The target is ribosomal protein S20 from an unclassified Microvirus, or possibly one domain of it, with the sequence: MRNNIKKTKLNSVNKQKITIFVSQKQKQMIQNNNINHKKLIRAKQLVTQVYKQIIQLQLKGLPTNNTLLTKLNNALRLETHYQKYSLIPKY

The starting binder is a nanobody (VHH) with the sequence: QVQLQESGGGLVQAGGSLRLSCAASGRTSGLIGMGWFRQAPGKEREFVTAIILRDGSTNYADSVKGRFTISRDNAKNTAYLQMNSLKPEDTAVYYCAGPTISRGRPLFPTRYWGQGTQVTVSS

In silico complex, binder last:
């Protein structure tokens, strides 16, 4: 009786640890998806901000400098990356 | 290559309204904005308004704020300029502008122009 109770408690603890591990893994996946979505929004905002700066220079007849083009290129690469890895459920 | 086709210019009495259109065709995926400049006889070309295609944000010259409204139809690749309360001082050739960025490497900013449409406001 005692040995059966102790064995049952050990199996119950193992099931609880597996359930906690699976739940922690699910929470980490949701957090990673949320982080990627926030980074995608930030990348889109950076592209738009740089586009506005380029348009302002063009309105003044001024050339677009290499620093601004580098910012744009980096923001576009980030947008493409996080668009691929940002999983948003469709409903 | 982006082609810009302007329309909607003409003769109107002071206080009247006109609506200009600018349709973009060709390789429009590189467009980042659309807008209008104008040039009156003997004057330099001046900025009127622009819209940023990604977010729809707008800019206006002080001289047209409250009278002119820029909008867009993304499905038609077309920008519209609603001009209300027109004044003789608004008389000019109106040029559509299409700032672009090529997404190749390296990136190439450029700006395309329409052929212009005459707007004449009589007193």
């Amino acid at each position: 009786m005692r040995n059966n109770i102790k064995k049952t408690k050990l199996n119950s603890v193992n099931k609880q640890k597996i359930t906690i591990f699976v739940s922690q893994k699910q929470k980490q996946m949701i957090q990673n998806n949320n982080i990627n979505h926030k980074k995608l929004i930030r990348a889109k905002q950076l592209v738009t901000q740089v586009y506005k700066q380029i348009i302002q220079l063009q309105l003044k007849g001024l050339p677009t400098n290499n620093t601004l083009l580098t910012k744009l290129n980096n923001a576009l690469r980030l947008e493409t990356h996080y668009q691929k890895y940002s999983l948003i459920p469709k409903y | 290559q982006v082609q810009l086709q302007e329309s909607g210019g003409g003769l109107v009495q002071a206080g009247g309204s006109l609506r200009l259109s600018c349709a973009a065709s060709g390789r429009t995926s590189g467009l980042i904005g659309m807008g209008w400049f104008r040039q009156a006889p003997g004057k330099e070309r001046e900025f009127v308004t622009a819209i940023i295609l990604r977010d729809g944000s707008t800019n206006y010259a002080d001289s047209v704020k409250g009278r002119f409204t820029i909008s867009r139809d993304n499905a038609k690749n077309t920008a519209y300029l609603q001009m209300n309360s027109l004044k003789p001082e608004d008389t000019a050739v109106y040029y559509c502008a299409g700032p672009t960025i090529s997404r190749g490497r390296p990136l190439f900013p450029t700006r395309y122009w329409g052929q212009g449409t005459q707007v004449t406001v009589s007193s």

The site is largely helical. It comprises target residues Lys44, Val47, Thr48, Tyr51, Lys52, Ile54, Ile55, Gln56, Gln58 and Leu59, the loop residues Gly61, Pro63 and Thr64, and the further helical residues Leu69, Leu72, Leu76 and Glu79. Numbering runs sequentially along each chain and follows no antibody scheme. All structures and binding effects described here are computed rather than measured. The starting nanobody cannot be placed reliably on the target, and each variant is made from, and compared with, the best design so far.

The first substitution is Asn59Leu, in CDR2, and predicted binding improves greatly. The nanobody now takes up a defined position, with its Leu59 resting against target Lys52 and Gln56. Both have polar tips on hydrocarbon stems, and leucine probably suits those stems better than the amide of asparagine does. The substitution is carried forward.

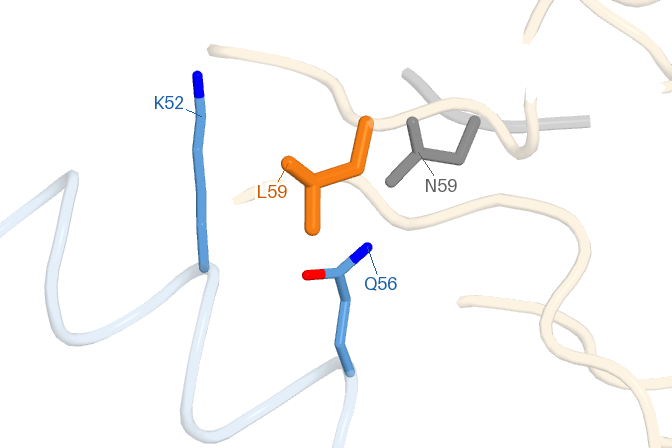
Asn59Leu is shown with target Lys52 and Gln56, with the old side chain gray, the new one orange and target residues blue. Here and below, any dashes link polar atoms that lie close in one sampled model; the text follows the consensus of the predictions, so the two can differ.

It would seem that Ser102Asp, in CDR3, leaves predicted affinity for the target higher. Neither serine nor aspartate makes a lasting target contact here, but binder Ile52 gains packing against target Ile55. The benefit may therefore be indirect, perhaps through the conformation of the loop. Asp102 joins Leu59 in the best design so far.

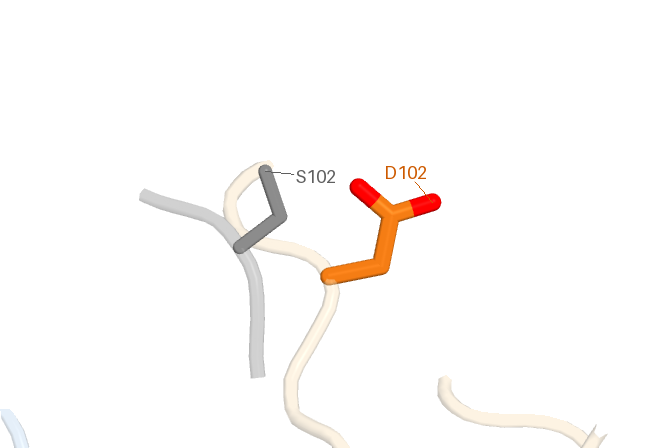
Ser102Asp is shown, with no target residue near enough to be drawn.

Leu53Trp, in CDR2, is expected to weaken binding. Neither side chain engages the target consistently, so the contacts do not explain the loss. The bulky indole may disturb its own loop while adding nothing to the interface, and leucine is retained.

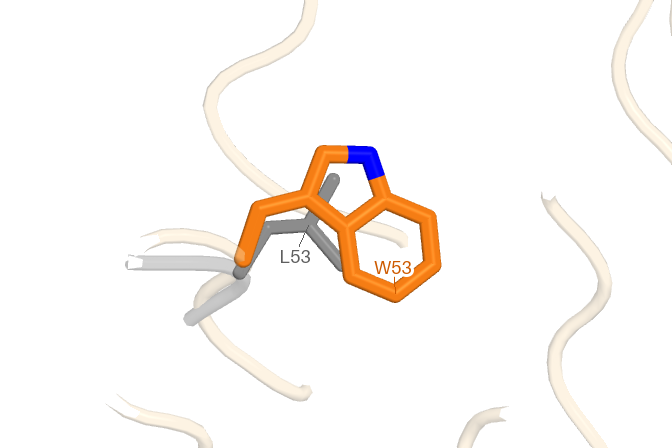
Leu53Trp is shown, with no target residue within drawing distance.

For Ala97Leu, at the base of CDR3, the prediction is that binding worsens greatly. Both side chains lie against target Leu59, but the surrounding contacts change. Binder Ile32 moves from target Ile55 to Ile54, binder Arg45 trades packing on target Lys60 for a hydrogen bond to the backbone of target Leu59, and binder Phe47 loses target Gln56. This suggests that there is room for a methyl group, and that leucine fits only by displacing its neighbours. Alanine stays.

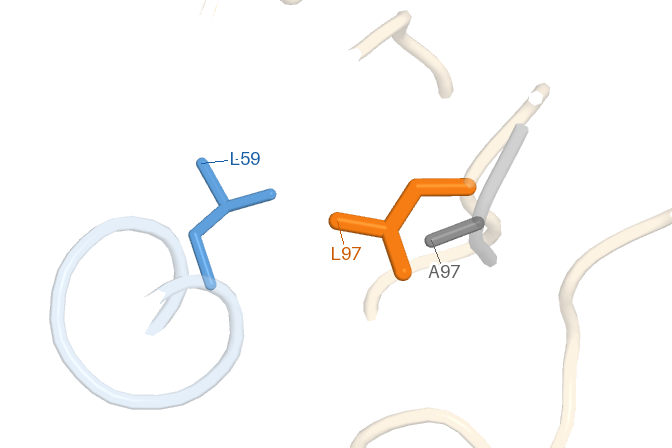
Ala97Leu is shown with target Leu59.

Leu107Arg, in CDR3, appears to leave modelled affinity lower. The leucine only grazes target Pro63, and arginine finds no regular partner at all. A small nonpolar contact seems to have been exchanged for a charge that the site does not use, and the substitution is dropped.

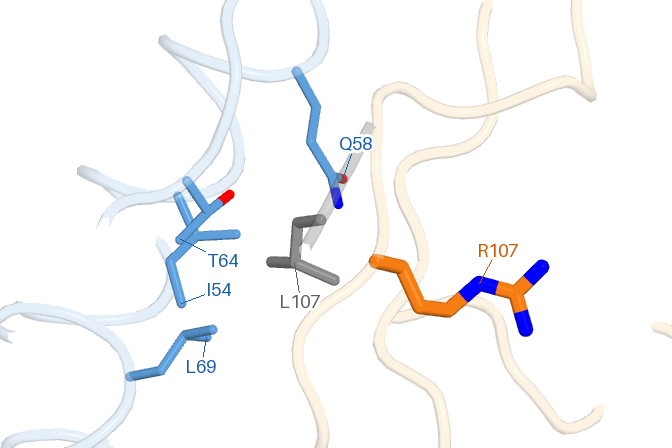
Leu107Arg is shown with target Ile54, Gln58, Thr64 and Leu69.

Gly33Ala, in CDR1, is expected to weaken binding severely. The glycine makes only glancing contact with target Ile55, yet with alanine the nanobody has no dependable placement. Either there is no space for a side chain or the loop needs backbone angles that favor glycine, which is kept.

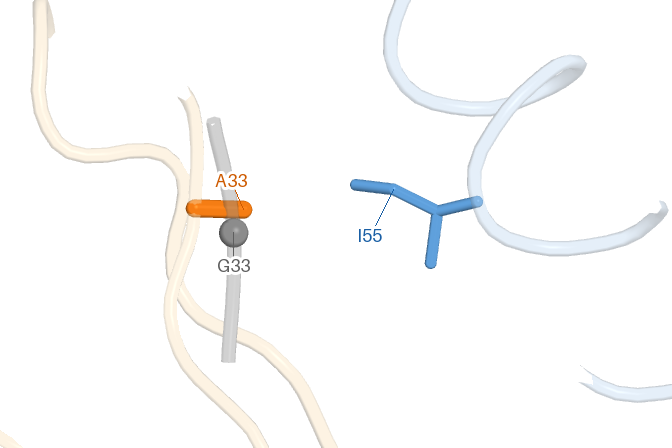
Gly33Ala is shown with target Ile55.

With Pro99Tyr, in CDR3, computed binding worsens greatly. Proline lies against target Ile55, Gln58 and Leu59, whereas tyrosine keeps only the first two. The nanobody shifts, bringing its Leu107 onto target Leu72 and Asn73, while its Arg45 and Phe47 lose target Lys60 and Phe47 also loses target Gln56. Tyrosine may be hard to accommodate here, possibly because its hydroxyl needs a polar partner. It is not adopted.

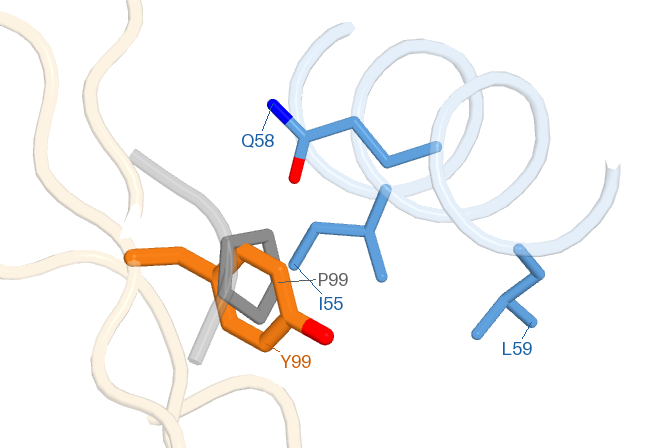
Pro99Tyr is shown with target Ile55, Gln58 and Leu59.

It would seem that Gly33Ser leaves predicted affinity far lower. In place of the light contact between glycine and target Ile55, there is again no well-defined complex. Since a small polar side chain fares like a small nonpolar one, the loss of glycine itself is the likely cause, and serine is rejected.

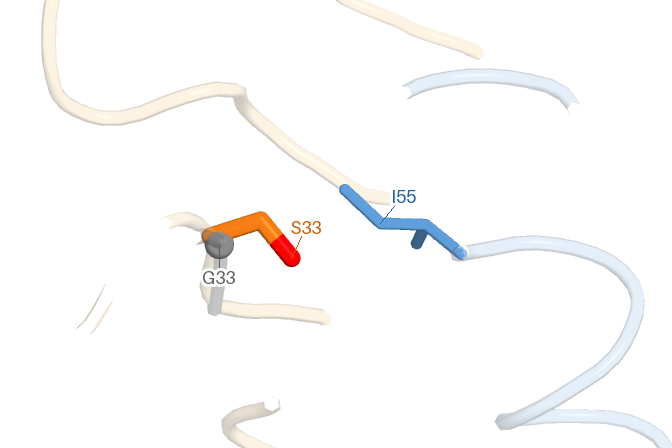
Gly33Ser is shown with target Ile55, the variant being laid onto the pose of the earlier design.

Thr100Val, in CDR3, is expected to weaken binding sharply. The backbone of Thr100 forms a hydrogen bond with target Gln58, whereas valine holds no lasting contact, although binder Pro106 gains one with target Asn73. Valine has nearly the shape of threonine but lacks the hydroxyl, which may help to hold the backbone in its bonding position. Threonine is retained.

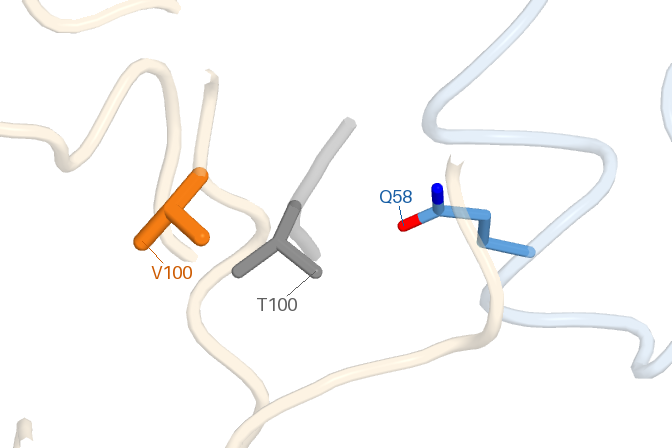
Thr100Val is shown with target Gln58.

The predicted consequence of Ile32Leu, in CDR1, is a large loss of binding. Isoleucine sits against target Tyr51 and Ile55, and with leucine no reliable binding arrangement emerges. The two are equal in size and similarly hydrophobic, so this patch appears to be sensitive to where the side chain branches. Isoleucine stays.

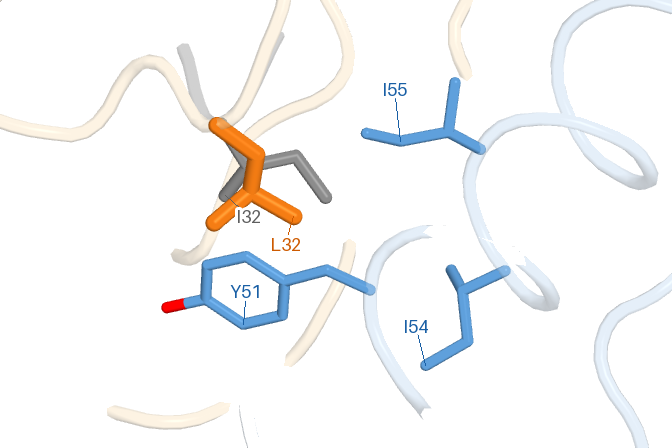
Ile32Leu is shown with target Tyr51, Ile54 and Ile55.

Thr100Asp seems to leave computed affinity lower. The backbone hydrogen bond to target Gln58 survives, but binder Ala97 loses target Leu59 and binder Ile101 loses target Leu72. A polar side chain may preserve the bond, which would fit a smaller penalty than that of valine, while still failing to support the nearby packing as threonine does. The variant is set aside.

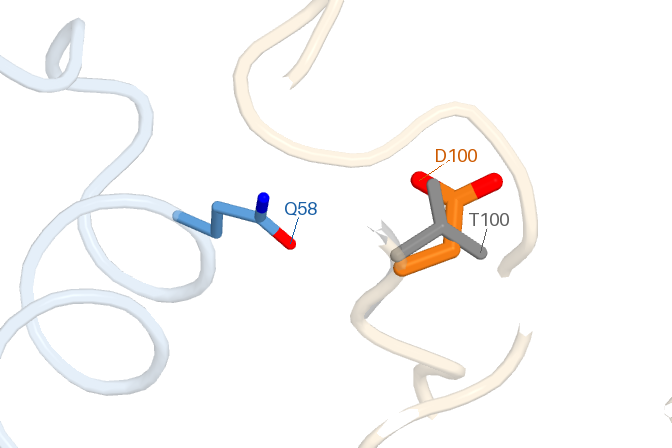
Thr100Asp is shown with target Gln58.

Arg103Leu, in CDR3, is expected to weaken binding greatly. Arginine forms a hydrogen bond with target Asn73, and with leucine the position of the nanobody becomes uncertain. Leucine has neither the reach nor the donor groups of arginine, although the loss of one bond may not be the whole explanation. Arginine is kept.

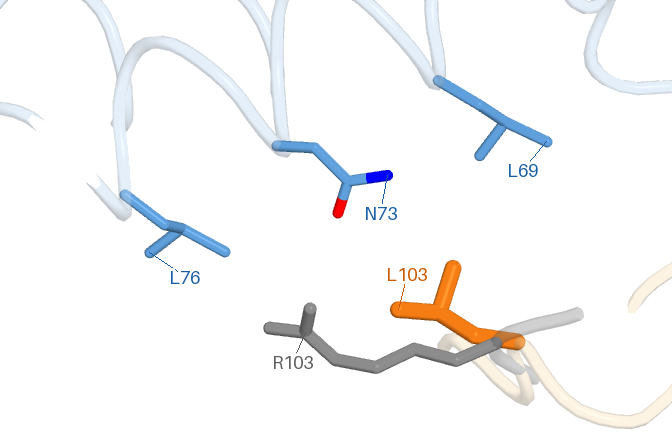
Arg103Leu is shown with target Leu69, Asn73 and Leu76.

In the case of Ile101Tyr, also in CDR3, modelled binding worsens severely. Isoleucine lies among target Tyr51, Ile54 and Leu72, bridging the two helical stretches of the site, whereas the tyrosine variant gives no convincing complex. A long, rigid ring with a polar tip probably cannot fit where a compact aliphatic group does, and it is not carried forward.

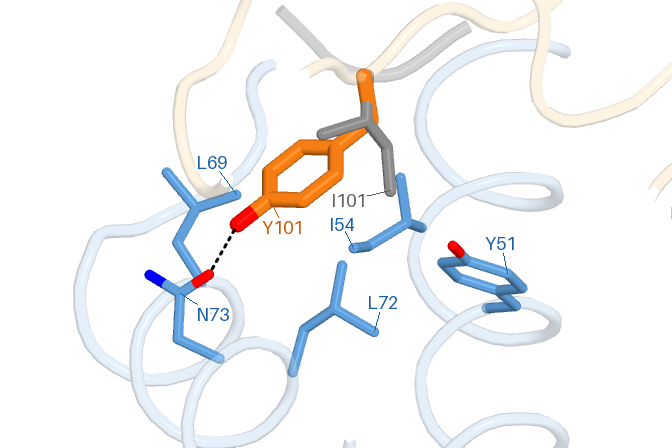
Ile101Tyr is shown with target Tyr51, Ile54, Leu69, Leu72 and Asn73.

It would seem that Leu59Asn, which restores the starting residue of the binder, leaves predicted affinity far lower. The packing against target Lys52 and Gln56 disappears along with the defined pose. Binder Asp102 is still present, so it apparently cannot stand in for the hydrophobic contact. Leucine is retained.

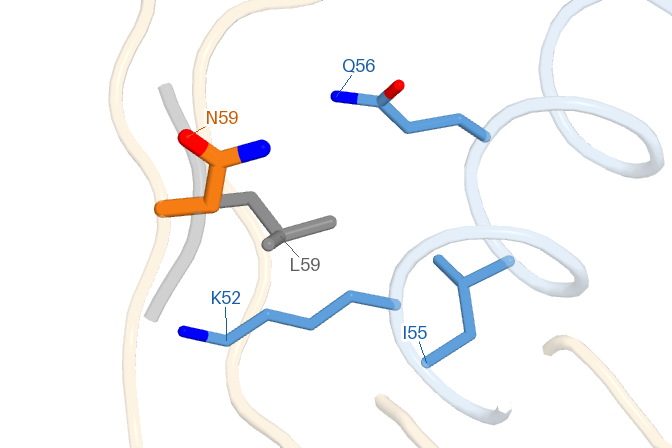
Leu59Asn is shown with target Lys52, Ile55 and Gln56.

Ile52Asp, in CDR2, is expected to weaken binding sharply. Isoleucine covers target Tyr51, Lys52 and Ile55, and with aspartate the nanobody no longer settles reliably. Although a lysine is close by, the cost of burying a carboxylate against aromatic and aliphatic groups probably exceeds any gain from pairing charges. Isoleucine stays.

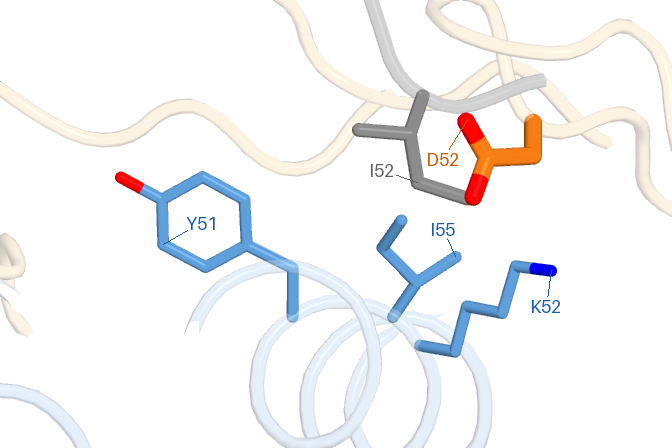
Ile52Asp is shown with target Tyr51, Lys52 and Ile55.

For Leu107Val, the computed consequence is that binding worsens. A marginal contact with target Pro63 gives way to an equally marginal one with target Gln58, which explains little. Taken with the arginine variant, the result suggests that the shape of leucine suits this part of the loop, and leucine is kept.

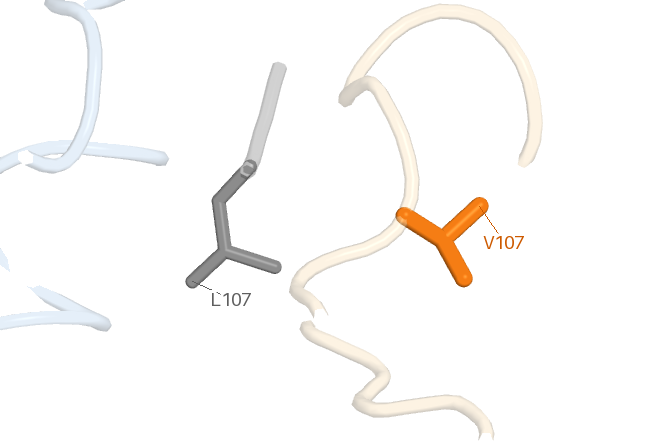
Leu107Val is shown with the old binder laid onto the new pose and no target residue near enough to be drawn.

Gly33Pro appears to leave modelled affinity far lower. Where glycine brushes target Ile55, proline yields no trustworthy placement. Its ring both adds bulk and restricts the backbone, so either explanation offered for alanine and serine could apply. Glycine again remains.

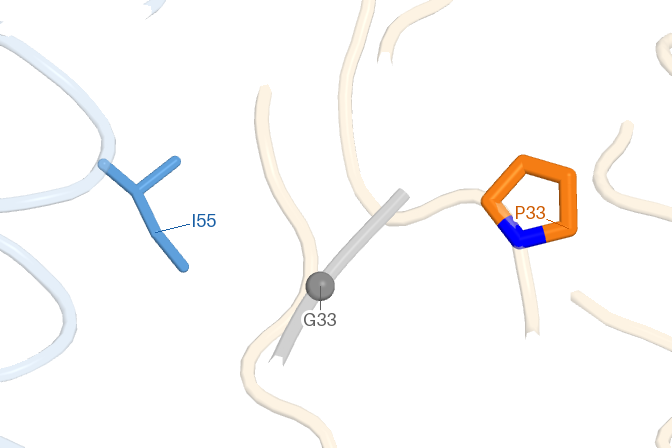
Gly33Pro is shown with target Ile55, the variant being superposed on the pose of the earlier design.

Pro99Phe is expected to improve binding. Of the three target residues that proline touches, Ile55, Gln58 and Leu59, phenylalanine keeps only Ile55, and the nanobody shifts. Binder Leu59 now reaches target Ile55 as well, and binder Asp102 forms hydrogen bonds with both the backbone and the side chain of target Thr64. Binder Arg45 and Phe47 lose the same contacts with target Lys60 and Gln56 as in the tyrosine variant, so those losses alone cannot account for the earlier result. The two rings differ only by a hydroxyl, which suggests that a wholly nonpolar ring permits a favorable seating that tyrosine does not. Phe99 enters the best design so far.

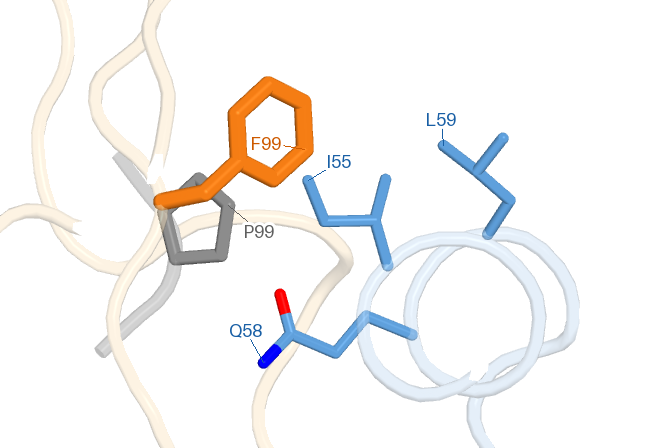
Pro99Phe is shown with target Ile55, Gln58 and Leu59.

When Leu59Asn is made in the binder carrying Phe99, predicted binding worsens greatly. Leucine rests on target Lys52 and Ile55, whereas asparagine only skims target Gln56 and Leu59, and the pose moves. Binder Ile52 exchanges target Tyr51 for Ile55, and binder Asp55 trades its hydrogen bond to target Thr48 for a salt bridge with target Lys52. Binder Phe99 gains packing on target Gln58, but binder Thr100 loses its backbone bond to that residue. The new contacts evidently do not compensate, and leucine, which seems to anchor the nanobody in both backgrounds, is retained.

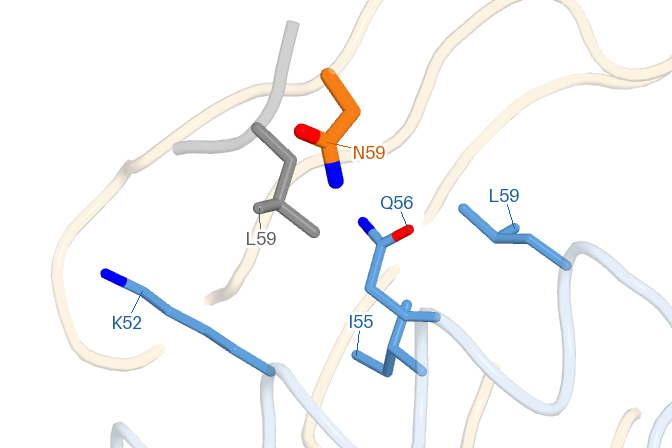
Leu59Asn is shown with target Lys52, Ile55, Gln56 and Leu59.

The best design overall carries Asn59Leu, Pro99Phe and Ser102Asp. It has a confidently modelled interface and is predicted to bind far better than the starting nanobody. Its sequence is: QVQLQESGGGLVQAGGSLRLSCAASGRTSGLIGMGWFRQAPGKEREFVTAIILRDGSTLYADSVKGRFTISRDNAKNTAYLQMNSLKPEDTAVYYCAGFTIDRGRPLFPTRYWGQGTQVTVSS

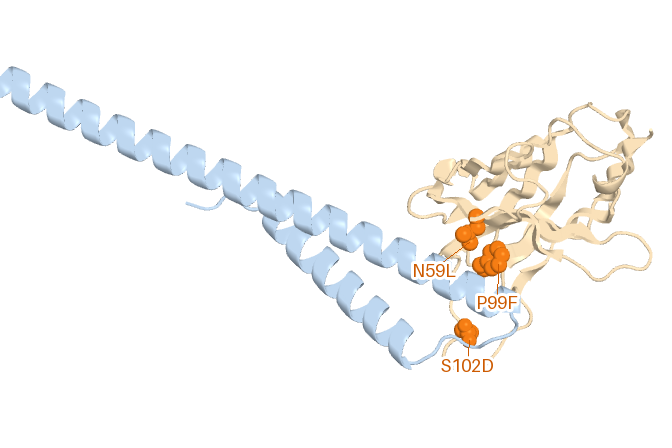
The whole final complex is shown with the target pale blue, the binder pale orange and the side chains that differ from the start as orange spheres.

The predictions favor a binder that covers the helical face around target Tyr51, Lys52, Ile54 and Ile55 with closely fitted nonpolar side chains. In this nanobody these are the isoleucines at 32, 52 and 101, the leucine at 59 and the phenylalanine at 99. Binder Phe37, Phe47 and Pro109 extend that surface over target Leu59, and binder Pro106 meets target Pro63, although no variant tests these four.

Polar contacts border this core. Threonine is favored at binder position 100, whose backbone bonds to target Gln58, and aspartate at 102, which reaches target Thr64 in the final pose. Binder Arg54 lies on target Val47 and Tyr51 and forms a salt bridge with target Glu79, despite the like charge of target Lys44 nearby, while binder Asp55 bonds to target Thr48. The importance of these two binder residues is likewise untested.

The predictions disfavor each side chain tried in place of binder Gly33, added bulk at 53, 97 and 101, a negative charge at 52, asparagine at 59 and a ring hydroxyl at 99. They also favor keeping binder Arg103 and Leu107, although neither is among the steady contacts of the final interface. Even Ile32Leu, Thr100Val and Leu107Val lower predicted affinity, so the modelled site appears to require the particular shape and polarity of each side chain as well as a hydrophobic core.